The target is a bacterial ketosteroid isomerase-related protein.

Target sequence: MGNVEFVKGVYEAFGRGDMSTVLGAMDPAIEWRQAEGNPYRPSGEPWVGPDAILNNLFMRIGNDWDGFKVQPKTYHDAGDTVVVELRYSGTSKATGKGMDAQACHIWGVRDGRIVSFQQYLDTAKVQEVMGIKAAT

Starting nanobody, numbered sequentially along the chain: EVQLVESGGGLVQAGGSLRLSCAASGFNFLLFYMGWYRQAPGKQRVVVASISIFTTGKYANSVKGRFTISRDNAKNTVYLQMNSLKPEDTAVYYCARMRSANSDSVISWGQGTQVTVSS

All structures and binding outcomes here are computed predictions, not laboratory measurements.

What does the swap I53L do in the binder's CDR2, given that the starting design has no reliably modelled position on the target?

Result: Predicted affinity is about the same, and the starting design stays. The binder's placement remains uncertain, so there are no contacts to interpret.

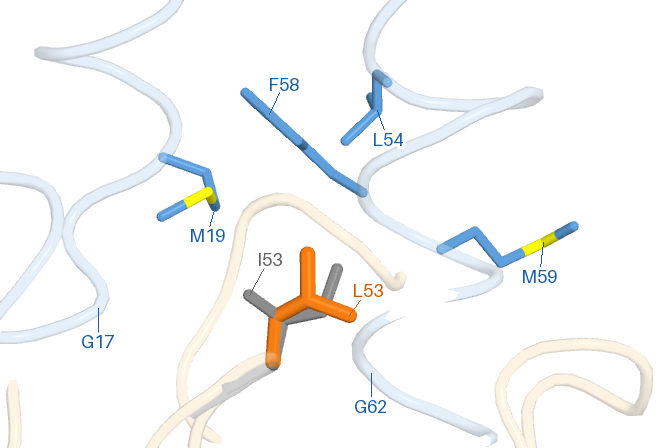
The I53L swap, with the old side chain gray, the new one orange and target residues, including M19 and F58, blue. In every panel, a dashed line is a polar contact in that particular model; the description keeps to bonds found in a majority of the models.

What happens with R99K in CDR3, where the arginine has no reliable contacts to read?

Result: Predicted affinity is higher, making this the best design so far. The binder now has a defined position, but K99 makes no steady target contact, so its contacts do not explain the gain.

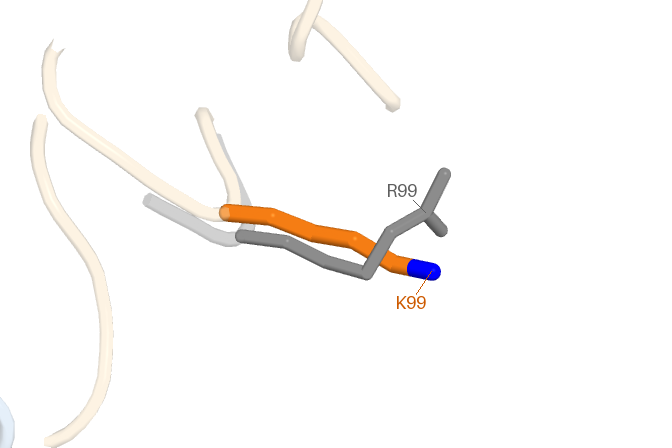
The R99K swap, with no target residue near enough to draw.

In CDR1, Y33 hydrogen-bonds to the backbone of target R16. How does Y33V fare?

Result: The variant has higher predicted affinity and is carried forward. V33 rests against target G17, and binder F54 gains contact with target F68. Binder K99 now forms a salt bridge with target D18 and a hydrogen bond to target S20. The smaller side chain may let the neighboring loops settle closer.

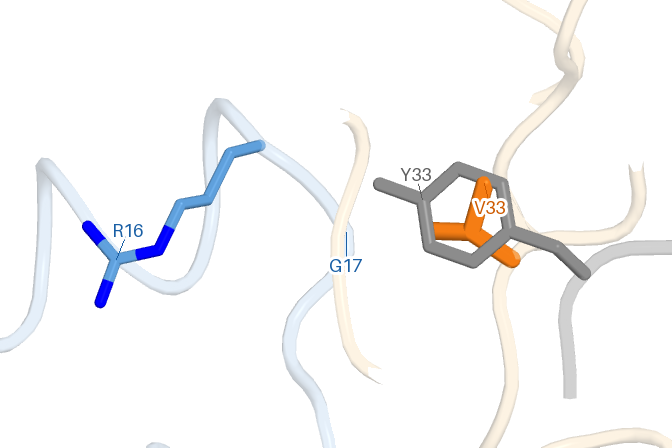
The Y33V swap beside target R16 and G17.

Binder K99 pairs with target D18 and hydrogen-bonds to target S20 and T21. What follows from K99W?

Result: Predicted affinity is lower, so lysine stays. W99 only grazes target G17 and D18, and binder S100 loses its contact with D18. A bulky, neutral ring probably cannot replace lysine's charged tip at this polar patch.

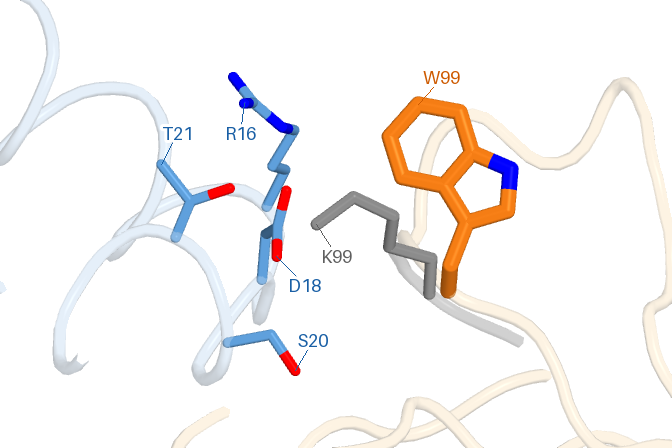
The K99W swap with target R16, D18, S20 and T21.

L30 in CDR1 lies against target L54 and M59, while S52 in CDR2 brushes target G17. What does L30F/S52L do?

Result: Predicted affinity is much lower, and both swaps are dropped. F30 adds target F58 to its contacts, and L52 skims target G15 and R16. However, binder I53, K99 and S100 lose contacts with target F58, T21 and D18, respectively. Added bulk at either position may shift the binder.

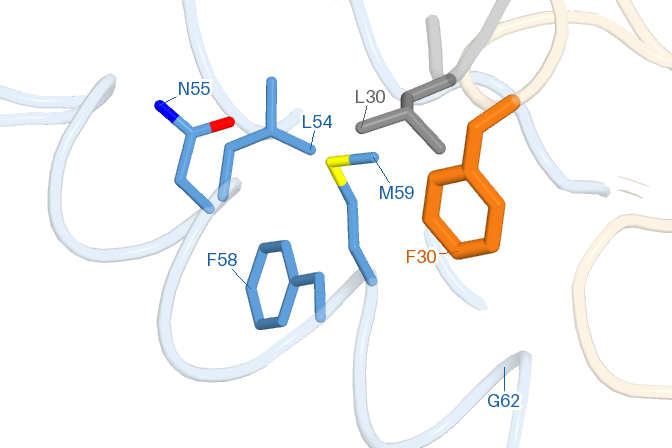
The L30F swap near target L54, F58 and M59.

L31 in CDR1 sits against target M19 and L54. How does L31I compare?

Result: Predicted affinity is essentially unchanged, and leucine stays. I31 touches the same two residues, while binder T56 gains contact with target D66 and binder S100 loses target D18. The two hydrophobic isomers seem to serve equally here.

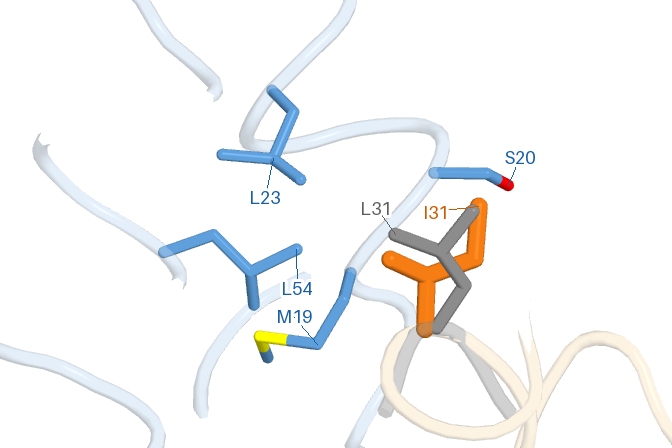
The L31I swap with target M19, S20, L23 and L54.

In CDR2, I53 contacts target M19 and F58, and T55 hydrogen-bonds to the backbone of target W65. What comes of I53D/T55P?

Result: The pair gives far lower predicted affinity and is discarded. The binder can no longer be placed reliably. Aspartate brings charge to a hydrophobic patch, and proline removes hydrogen-bond donors and constrains the loop, so either could be responsible.

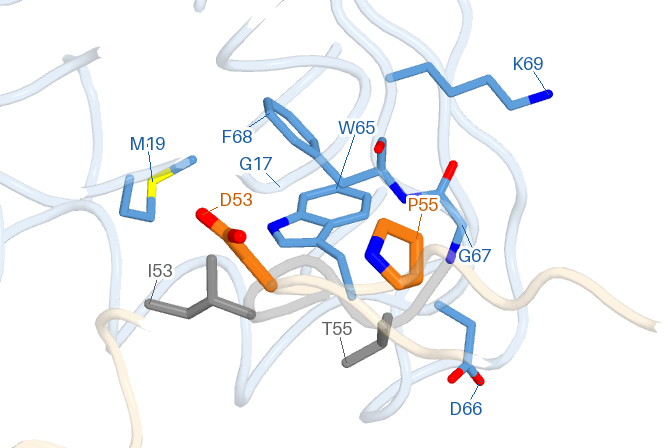
The I53D/T55P variant laid onto the earlier design's pose, near target M19, W65 and G67.

Starting from those same contacts, I53 with target M19 and F58 and T55 with target W65, what does I53L/T55N do?

Result: Predicted affinity is higher, and this becomes the best design so far. L53 keeps both hydrophobic contacts, N55 hydrogen-bonds to the backbone of target G62 and W65, and binder F54 gains a backbone-to-backbone bond with target G67. The added hydrogen bonds plausibly help, though neither swap is tested alone in this background.

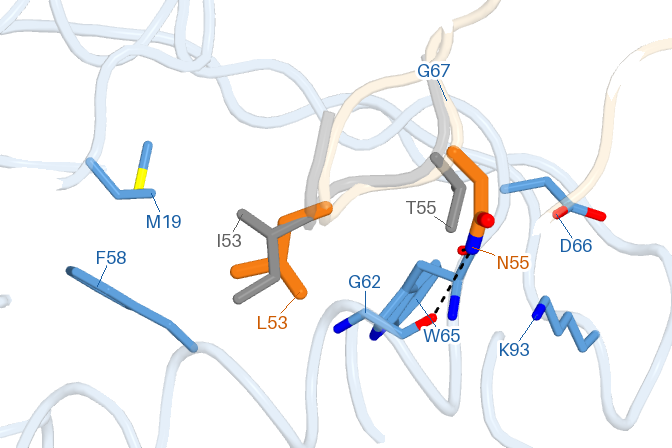
The I53L/T55N swaps with target M19, F58, G62 and W65.

Binder K99 still engages target D18, S20 and T21. What is the effect of K99Y?

Result: With tyrosine, predicted affinity is much lower, so K99 remains. Y99 makes only glancing contact with target G17 and D18. As with tryptophan, losing the salt bridge and hydrogen bonds is the likely cost.

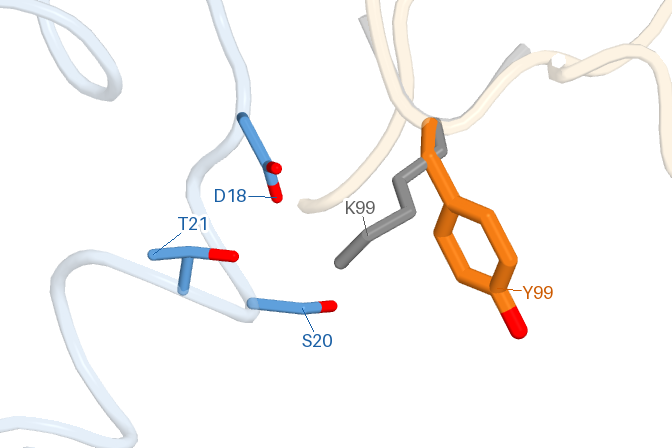
The K99Y swap beside target D18, S20 and T21.

Binder L53 nestles against target M19 and F58. How does L53F turn out?

Result: Predicted affinity is far lower, and leucine is retained. No dependable binding arrangement emerges, so contacts cannot show why. The rigid ring may be too large for this space.

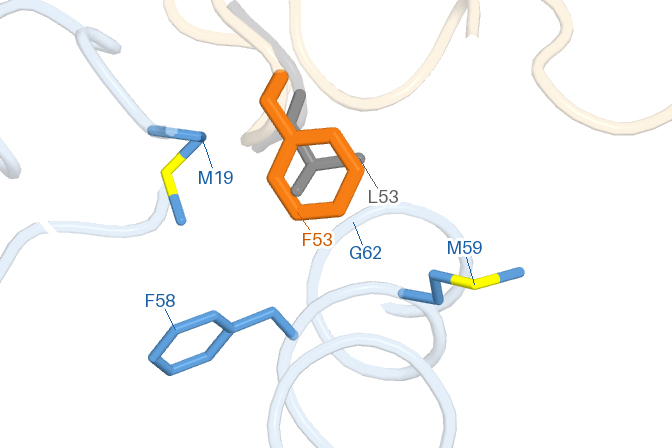
The L53F swap near target M19, F58, M59 and G62.

F54 in CDR2 sits among target F14, M19, F58, I61 and F68, and its backbone bonds to that of target G67 and F68. Binder T56 lightly touches target G67, F68 and K69. What happens with F54P/T56V?

Result: The variant is set aside with much lower predicted affinity. Its position on the target becomes uncertain. Proline lacks both the aromatic ring and a backbone NH, a plausible cause, but the valine may also contribute.

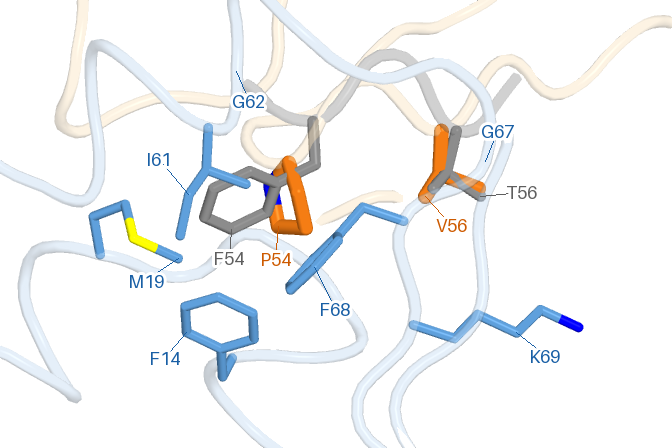
The F54P/T56V swaps with target F14, I61, G67, F68 and K69.

Binder L31 now contacts target L54, and S100 in CDR3 contacts target R16. What does L31I/S100R bring?

Result: Predicted affinity is much lower, and neither swap is kept. I31 touches target M19, and R100 finds no steady partner. The backbone of binder N73 gains a hydrogen bond to target N63, but binder V33 loses target G17 and binder K99 loses its salt bridge. Since L31I alone is neutral in an earlier design, suspicion falls on R100, perhaps repelled by target R16.

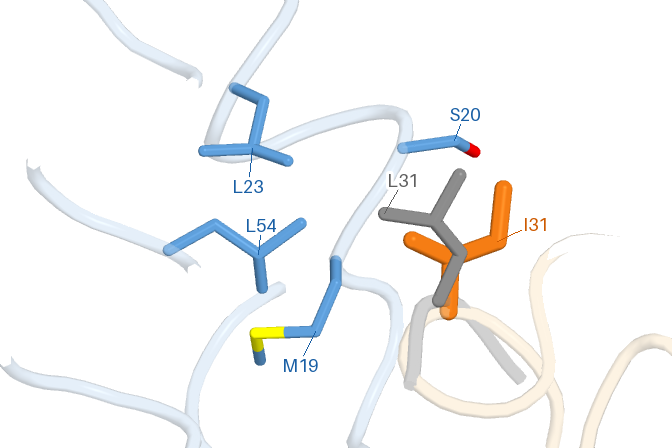
The L31I swap near target M19, S20, L23 and L54.

Binder T56 skims target G67, F68 and K69, while binder S100 leans on target R16. How does T56N/S100D fare?

Result: Predicted affinity is much higher, giving a new best design so far. N56 lies against target G67 and K69 and hydrogen-bonds to the backbone of target F68. D100 forms a salt bridge with target R16, although it also touches the like-charged target D18. The new polar bonds probably outweigh that repulsion, but the credit cannot be divided between the swaps.

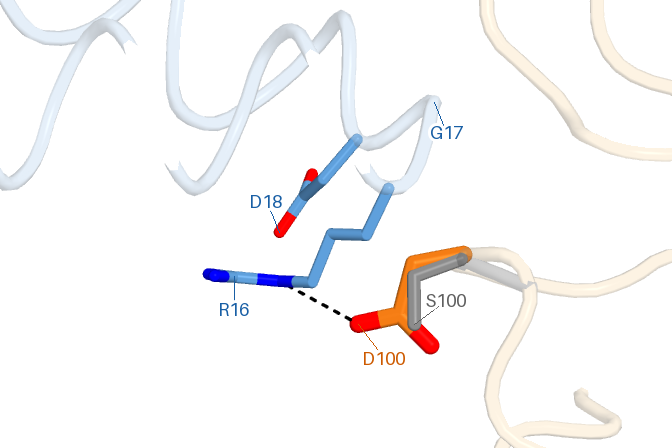
The S100D swap beside target R16, G17 and D18.

Binder F54 still occupies the pocket of target F14, M19, F58, I61 and F68. What does F54L change?

Result: Leucine gives lower predicted affinity, so phenylalanine stays. The leucine reaches only target F14, F58 and I61, and this position's backbone bonds disappear. Binder N55 trades its hydrogen bond to target G62 for one to target D66. The smaller side chain seems to underfill the pocket.

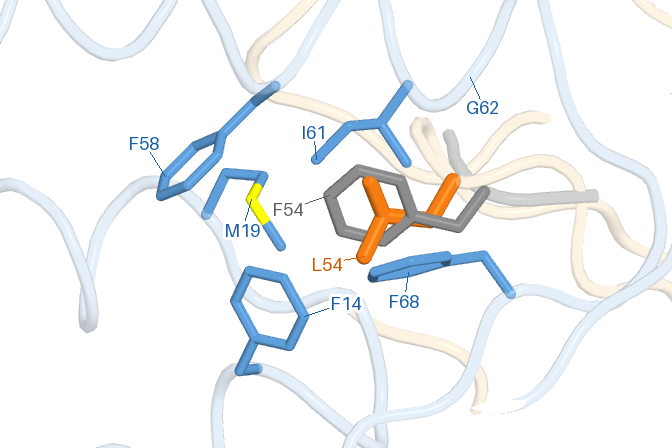
The F54L swap among target F14, M19, F58, I61 and F68.

Binder N55 bonds to the backbone of target G62, W65 and G67 and rests on target D66. N102 in CDR3 just reaches target R16. What follows from N55H/N102E?

Result: Predicted affinity is far lower, and the pair is dropped. H55 holds only target G62, E102 lies against target R16 without a salt bridge, and binder K99 loses its bond to target S20. The thinner hydrogen-bond network may explain the loss, though neither swap is isolated.

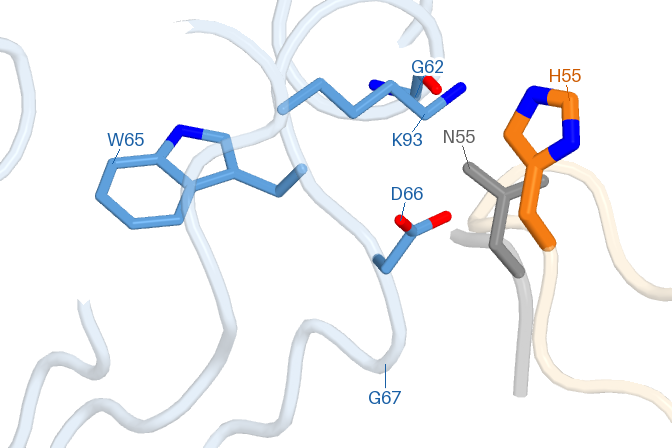
The N55H swap with target G62, W65, D66 and G67.

Binder S52 has only slight contact with target G17. How does S52D compare?

Result: Predicted affinity holds about level, and serine stays. D52 likewise only brushes G17, suggesting that its charge has little to interact with.

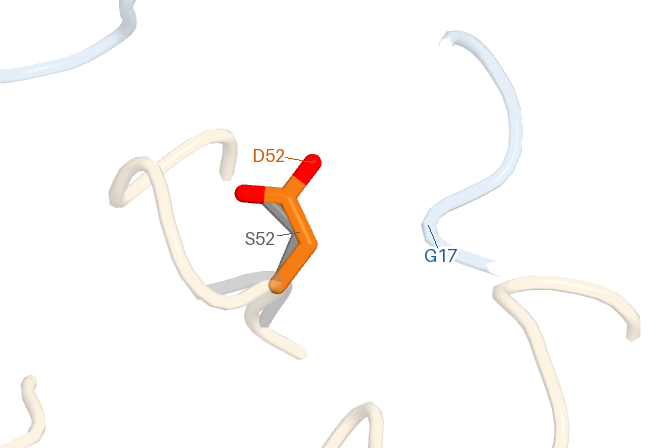
The S52D swap beside target G17.

With binder S52 grazing target G17 and binder F54 seated among target F14, M19, F58, I61 and F68, what does S52T/F54V do?

Result: The variant shows much lower predicted affinity and is not kept. T52 presses on target G17, while V54 contacts only target F14, I61 and F68 and lacks the backbone bonds. Binder N55 again trades target G62 for D66, and binder N56 loses its contact with target G67 and its bond to target F68. A poorly filled pocket may unsettle CDR2, although T52 could share the blame.

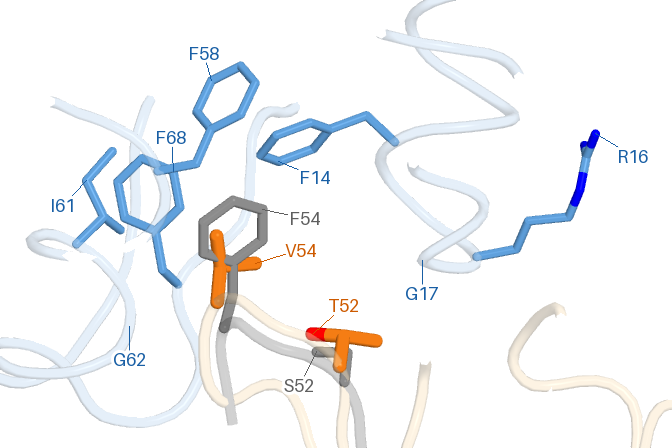
The S52T/F54V swaps with target F14, G17, I61 and F68.

The best design overall carries Y33V/I53L/T55N/T56N/R99K/S100D, with a confidently modelled interface and much higher predicted affinity than the start.

Final sequence: EVQLVESGGGLVQAGGSLRLSCAASGFNFLLFVMGWYRQAPGKQRVVVASISLFNNGKYANSVKGRFTISRDNAKNTVYLQMNSLKPEDTAVYYCARMKDANSDSVISWGQGTQVTVSS

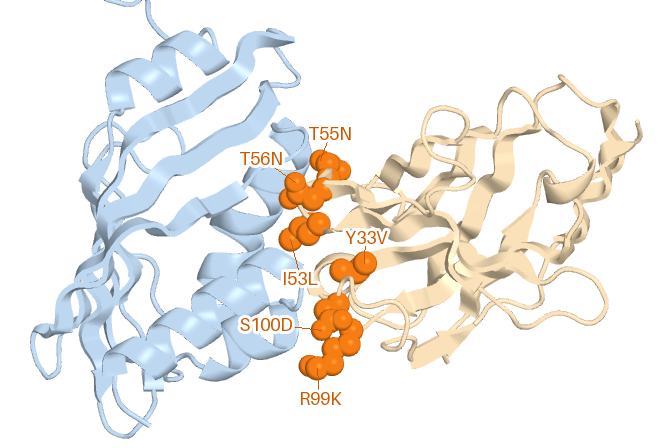
The final complex, with the target pale blue, the binder pale orange and side chains that differ from the start as orange spheres.

Against this target, the predictions favor a hydrophobic center flanked by polar bonds. Binder F54 fills the pocket of target F14, M19, F58, I61 and F68. It is supported by aliphatic side chains: binder L53 on target M19 and F58, binder L30 on target L54 and M59, and a compact binder V33 on target G17. Asparagines at binder positions 55 and 56 suit the target backbone at G62, W65, G67 and F68. In CDR3, the favored residues are lysine at 99, facing target D18, S20 and T21, and aspartate at 100, facing target R16, whose backbone also bonds to that of binder A101.

The predictions disfavor smaller residues at binder position 54, phenylalanine at 53, tyrosine at 33 and aromatic rings at 99, where even arginine trails lysine. On the less certain evidence of paired swaps, they also argue against proline in CDR2, aspartate at 53, histidine at 55, arginine at 100 and added bulk at 30 and 52 together.